# Point mutations in a nanobody against an ArsC family protein

The starting design is a 122-residue nanobody (VHH) that sets all three of its CDR loops against an ArsC family protein from an unclassified Bacteriovorax.

Target sequence: MEYIIWGVGNDDQIGKLIDILNEFEIEVEFRDFRDHPPEFEDLQKWGEFEGEEFPINLRSTFFKKNKKNYDKLNTAKKAEWLARNYHVISRPIIEDGNGEVLSIGGRPERLLKTVFNLNLRDLDF

Starting nanobody: QVQLVESGGGVVQAGGSLRLSCAASGSTSNISRMAWYRQAPGNVRRLVAAIYISYDKINYEDSVRGRFTISRDNAENTVSLQMNSLKPEDTAIYYCNVRTRSSRSFKPSDSWGQGTQVTVSS

Predicted starting complex, target first:
Amino acid sequence: MEYIIWGVGNDDQIGKLIDILNEFEIEVEFRDFRDHPPEFEDLQKWGEFEGEEFPINLRSTFFKKNKKNYDKLNTAKKAEWLARNYHVISRPIIEDGNGEVLSIGGRPERLLKTVFNLNLRDLDF
Amino acid sequence: QVQLVESGGGVVQAGGSLRLSCAASGSTSNISRMAWYRQAPGNVRRLVAAIYISYDKINYEDSVRGRFTISRDNAENTVSLQMNSLKPEDTAIYYCNVRTRSSRSFKPSDSWGQGTQVTVSS
């Protein structure tokens, strides 16, 4: 397994990214947060990559609405809250096959270039 | 499971035209690519034309560029190949191919038609 991509399967941008990777036969495992709730260790690793406690999309309206209650939770309860409220987790999260974080967030065309060394504009099939 | 049925093959004189059609049925959610391949006797199956749905791109094998046109029906699930200016070297079995993506894992799956013979005589 060359890469692991985490996200939510109804995200058209993640689907577009993976469809392109499949066309270039780049092997990926997609982990939908709905089927693979992240563990505390996953969330902590992702947060550290961003220089934060946990990988929260701060622009999420849902997170903003719940921030006061979230901030009162201890670290373990924050991780549990995030696993239940996975839509607020920054995504996509891309790891290599060893679990090293390569990227968090970004649009498909940027990720293709920066992570996979592919340029969508110059692709010739 | 996606089931594919090709039609439109046959025998035609060099310089003529044919239109192949492929109807997809079954589990047709999340189609990411629709394509035509061909296999001449004694050769491997090779891509002729493809529509890559996810990034709105169409690609053609060099030998058919300008002569063949791949298209998708707006009602979806049907892909066609308009073949103009046919040459004897276009003689092959033509196969419809549809690639789908599973809804949760995004794992790709390829489905193939039974093939339709195209014969171009001098």

Residues are numbered sequentially along each chain, not by an antibody convention. The interface centres on a target helix carrying Asp19 and Glu23. The binder's Arg101 forms a salt bridge with Asp19, which Ser32 and Ser54 also contact, while Arg33 and Arg99 pair with Glu23. In CDR2, Tyr52 and Tyr55 reach the target's terminal Phe125. In CDR3, Arg104 pairs with target Asp35, Phe106 rests against Ile18 and nearby residues, and Pro108 meets Asn22.

All structures and binding changes here are computed, not measured. Each round mutates the reference, the best design so far, which is replaced only when a mutation improves on it.

## Round 1: F106I

The mutation is F106I, and the binder's predicted hold becomes far looser. In CDR3, Phe106 contacts the target's Gly9, Ile14, Gly15, Ile18 and Phe30, and its backbone hydrogen-bonds to Asn22. The isoleucine variant has no reliable pose, so the cause is uncertain, though branching close to the backbone may strain the loop.

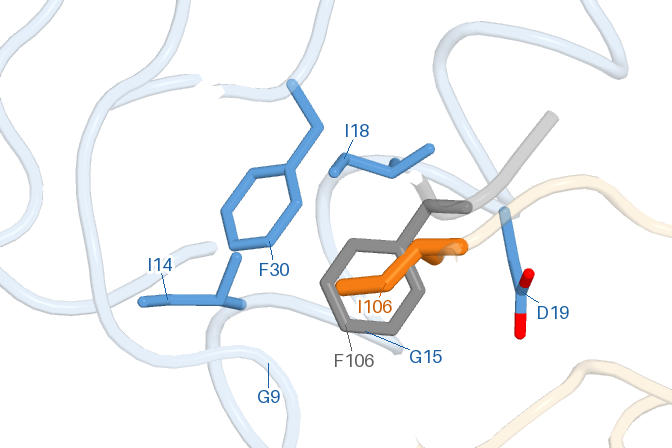
F106I near target Ile14, Ile18 and Phe30, with the old side chain gray, the new one orange and target residues blue. Only one of the repeated predictions is pictured each time, with dashes for its possible hydrogen bonds; a bond that most other predictions lack is treated as absent in the text.

## Round 2: Y52W

As a result of Y52W, predicted affinity falls. Tyr52 in CDR2 lies against the target's Glu23 and Phe125. Tryptophan's larger ring system may not fit there, but the variant cannot be placed with enough certainty to tell.

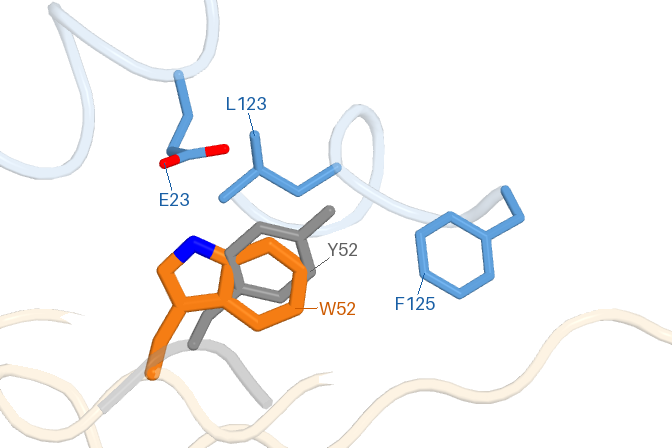
Y52W with target Glu23, Leu123 and Phe125.

## Round 3: Y52H

Per the model, Y52H probably leaves recognition intact. Histidine keeps the contact with target Glu23 but loses Phe125. Meanwhile, the binder's Tyr55 gains Lys16 and its Lys57 hydrogen-bonds to the Leu120 backbone, possibly compensating for the smaller ring.

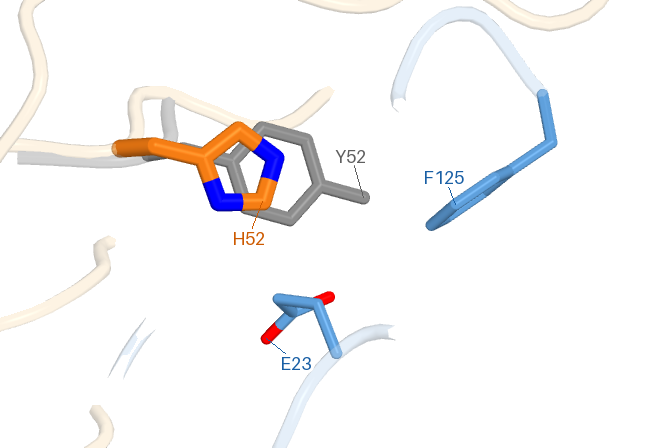
Y52H with target Glu23 and Phe125.

## Round 4: R101V

R101V appears detrimental to predicted binding. Arg101 in CDR3 lies against target Asp19 and forms a salt bridge with it. No dependable pose emerges for the variant, but short, uncharged valine could not supply that pairing.

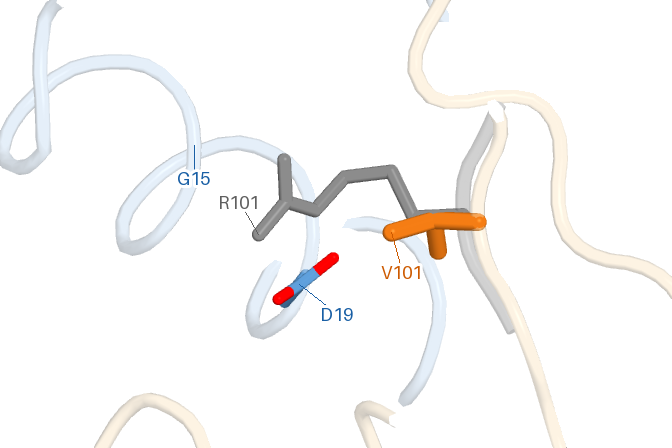
R101V with target Gly15 and Asp19.

## Round 5: F106G

For the binder carrying F106G, predicted association is strongly favored over the reference. Glycine gives up the ring's contacts but keeps the backbone hydrogen bond to target Asn22. The binder's Lys57 gains a salt bridge with Asp124, Glu61 reaches Phe125 and Arg101 reaches Ile18, while Tyr52 loses Phe125 and Arg104 loses Asp32.

A smaller, more flexible residue may let the whole binder settle better, which would also fit isoleucine's result. F106G is carried forward.

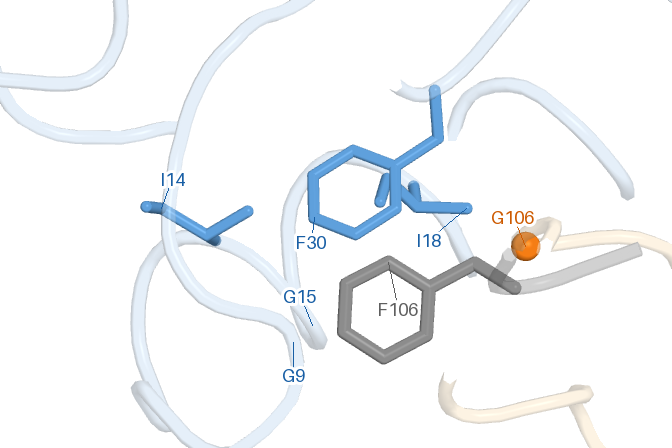
F106G with target Ile14, Ile18 and Phe30.

## Round 6: Y55F

With Y55F, the predicted hold tightens. In the reference, Tyr55 of CDR2 touches the target's Ile20, Leu120 and Leu123. Phenylalanine keeps these and adds Lys16 and Asp19, although the binder's Ser54 loses its close fit against Asp19. A ring without a hydroxyl probably suits this hydrophobic patch, since it has no polar group to strip of water. The reference becomes F106G+Y55F.

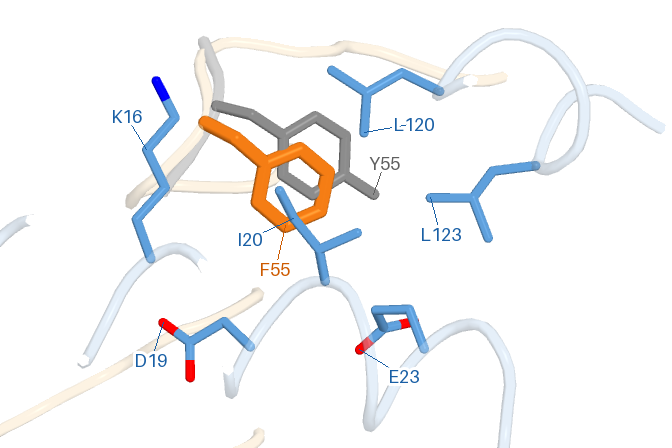
Y55F with target Lys16, Ile20, Leu120 and Leu123.

## Round 7: Y52F

Y52F brings neither gain nor loss in predicted affinity. Both rings contact target Glu23. Together with the histidine and tryptophan results, this suggests that the hydroxyl is dispensable and that a single ring is about the right size.

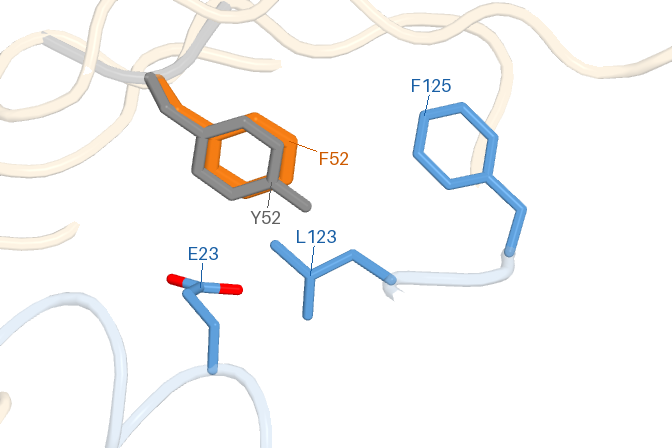
Y52F with target Glu23, Leu123 and Phe125.

## Round 8: S32D

According to the model, S32D probably impairs recognition severely. Ser32 in CDR1 sits against target Asp19, whereas the aspartate meets Lys16 in a different binding pose. Repulsion between neighboring carboxylates plausibly displaces the binder.

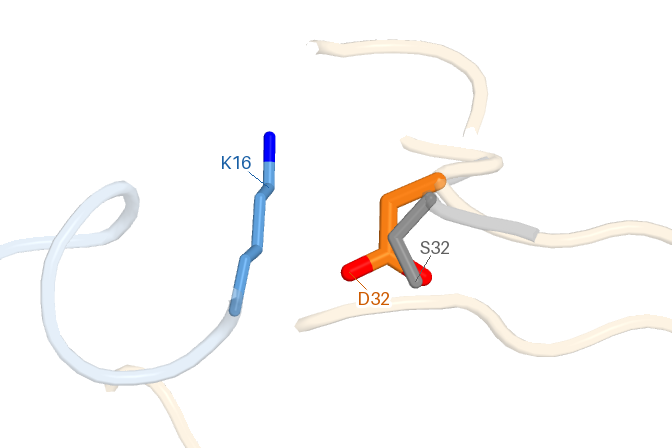
S32D near target Lys16, with the old binder laid onto the new pose.

## Round 9: R99S

R99S appears highly detrimental to computed binding. Arg99 in CDR3 forms a salt bridge with target Glu23, while serine makes no stable contact. The size of the loss suggests that this charge pair anchors the interface.

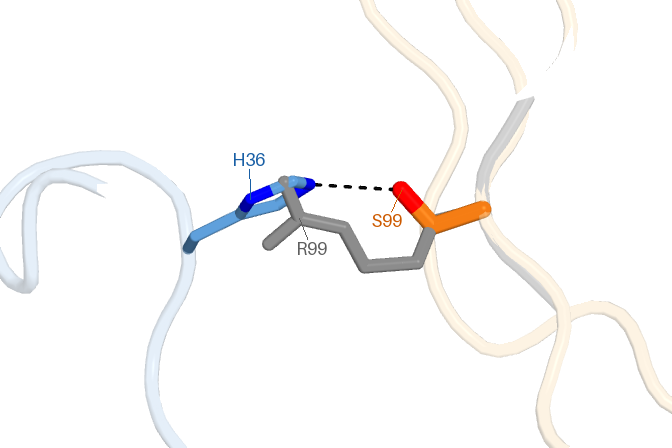
R99S near target His36, with the old binder superimposed on the new pose.

## Round 10: R101Q

With R101Q, predicted association is disfavored relative to the reference. Arg101 now touches the target's Gly15 and Ile18 as well as pairing with Asp19. Glutamine retains Ile18 and hydrogen-bonds to Asp19 and the Gly15 backbone. Elsewhere, the binder's Lys107 bonds to the Val28 backbone and Lys57 loses Leu123. Neutral hydrogen bonds seem an incomplete substitute for the salt bridge.

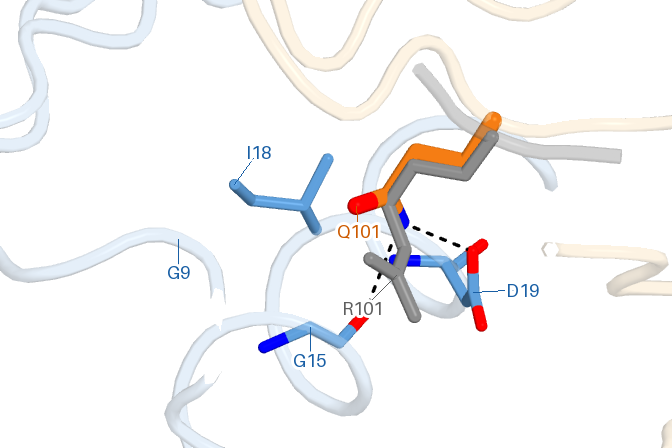
R101Q with target Gly15, Ile18 and Asp19.

## Round 11: N59G

N59G leaves the predicted hold neither tighter nor looser. Asn59 in CDR2 hydrogen-bonds to the backbone of target Leu123, while glycine only grazes Phe125. The binder's Arg33 and Lys57 lose their salt bridges, but Ala50 gains Phe125, Tyr52 gains Leu123 and Ser54 returns against Asp19. These exchanges apparently balance.

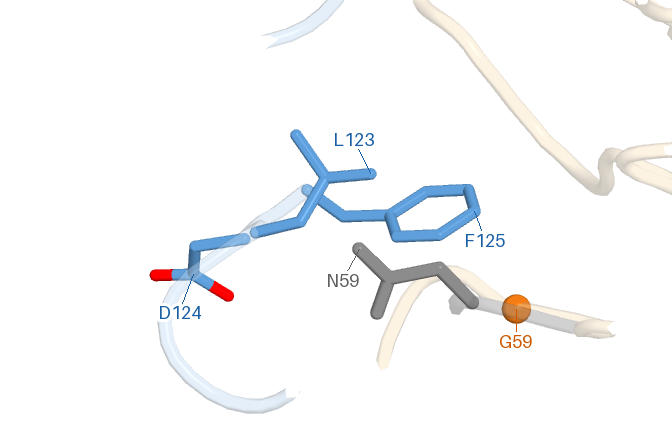
N59G with target Leu123, Asp124 and Phe125.

## Round 12: S105I

As a result of S105I, much predicted affinity is lost. Ser105 in CDR3 only brushes target Phe30, and isoleucine only brushes Val28. The binder's Gly106 gains a backbone hydrogen bond with Val28, but Arg104 loses its salt bridge with Asp35. The bulky, branched residue may therefore act by reshaping the loop.

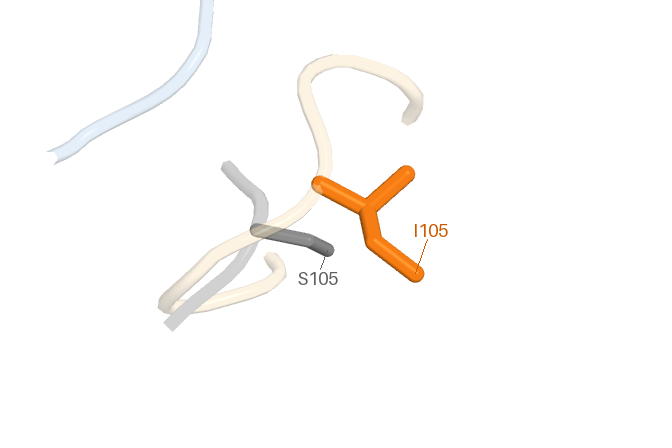
S105I with the old binder laid onto the new pose and no target residue close enough to draw.

## Round 13: R99N

Per the model, R99N probably weakens recognition greatly. Like serine, asparagine forfeits the salt bridge with target Glu23 and finds no lasting contact. The binder's Phe55 also shifts from Lys16 and Asp19 toward Glu23 and Phe125, and Leu47 loses Phe125. Polarity alone seems insufficient without arginine's reach and charge.

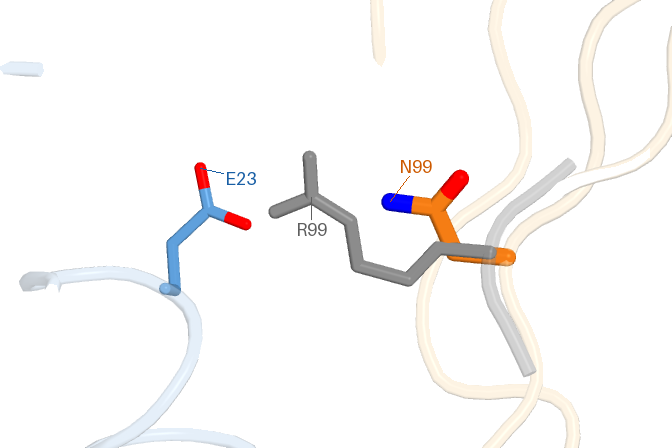
R99N with target Glu23.

## Round 14: N59H

N59H appears inconsequential for predicted binding. Histidine trades the hydrogen bond to the target's Leu123 backbone for contact with Phe125, which the binder's Tyr52 also regains. Phe55 moves from Lys16 and Asp19 toward Glu23, and Lys57 loses Leu123. As with glycine, the original bond seems replaceable.

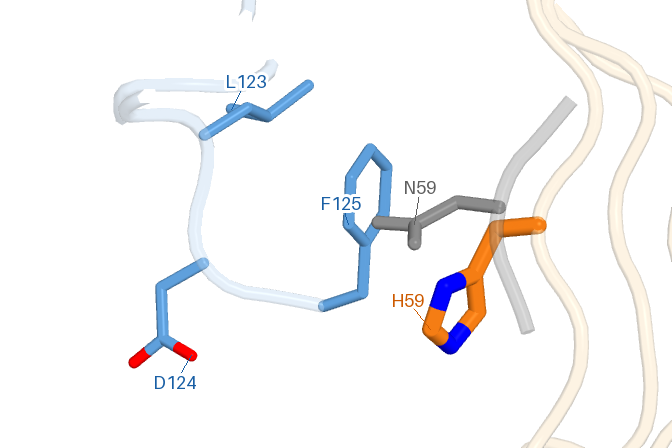
N59H with target Leu123, Asp124 and Phe125.

## Round 15: G106Y

For the binder carrying G106Y, predicted association is less favorable than for the reference. Tyrosine restores the contacts phenylalanine once made and hydrogen-bonds to the backbones of target Asn10 and Asp11, but the bond to Asn22 disappears. Despite further gains by the binder's Tyr52 and Ser103, Ser32 loses Asp19, Lys57 loses Asp124 and Arg101 loses Ile18. Filling this site seems to compromise the fit elsewhere.

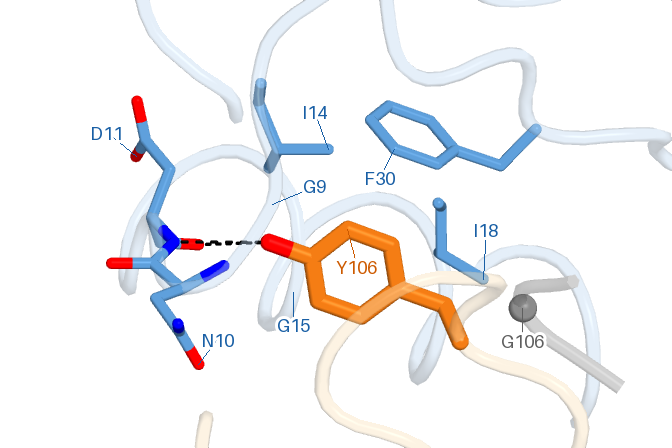
G106Y with target Asn10, Asp11, Ile18 and Phe30.

## Round 16: P108H

P108H tightens the binder's predicted hold. Pro108 in CDR3 simply rests against target Asn22. Histidine keeps that contact, adds Ile18 and hydrogen-bonds to both Asp19 and Asn22, as proline's side chain cannot. The binder's Tyr52 also gains Leu123. These gains apparently outweigh losing the Lys57 salt bridge with Asp124 and the Gly106 bond to Asn22. P108H joins the reference.

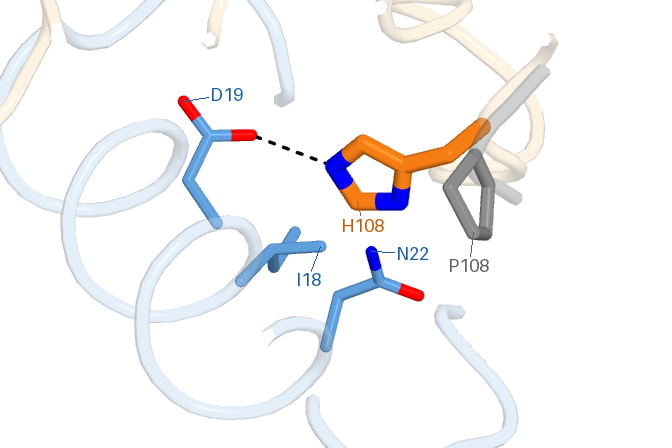
P108H with target Ile18, Asp19 and Asn22.

## Round 17: R101H

R101H lowers predicted affinity. Histidine keeps contact with target Gly15 but loses Ile18, and a hydrogen bond replaces the salt bridge with Asp19. The binder's Lys57, Glu61 and Ser103 gain contacts, while Tyr52 and Ser54 lose some. Shorter than arginine and mostly uncharged, histidine probably falls short for the same reason as valine and glutamine.

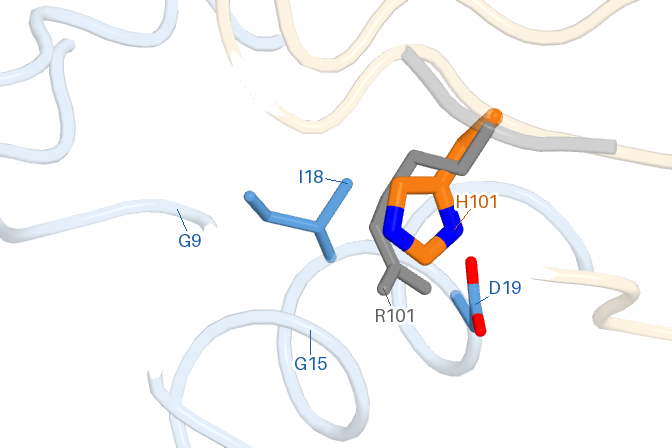
R101H with target Gly15, Ile18 and Asp19.

## The final design: Y55F+F106G+P108H

The best design overall carries Y55F+F106G+P108H. It is predicted to bind far better than the start, with a confidently modelled interface.

Final nanobody: QVQLVESGGGVVQAGGSLRLSCAASGSTSNISRMAWYRQAPGNVRRLVAAIYISFDKINYEDSVRGRFTISRDNAENTVSLQMNSLKPEDTAIYYCNVRTRSSRSGKHSDSWGQGTQVTVSS

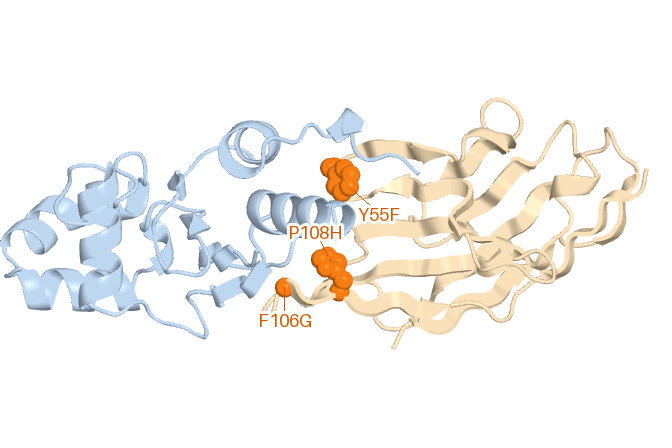
The final complex, with the target pale blue, the binder pale orange and side chains that differ from the start as orange spheres.

## What the target wants from a binder

The predictions favor long, positive side chains facing the acidic helix: Arg99 at target Glu23 and Arg101 at Asp19. They also favor hydrophobic Phe55 against Ile20, Leu120 and Leu123, hydrogen-bonding His108 beside Asp19 and Asn22, and glycine at binder position 106, even though aromatic rings there touch more of the target.

Binder position 52 accepts any of the single rings tried, and position 59 tolerates glycine or histidine. The final model also pairs Arg33 with target Glu23, Arg65 with Asp124 and Arg104 with Asp35, though none of these arginines was mutated.

The predictions disfavor neutral replacements for Arg99 or Arg101, a negative charge at position 32 beside target Asp19, tryptophan at 52, isoleucine at 105 and bulky side chains at 106.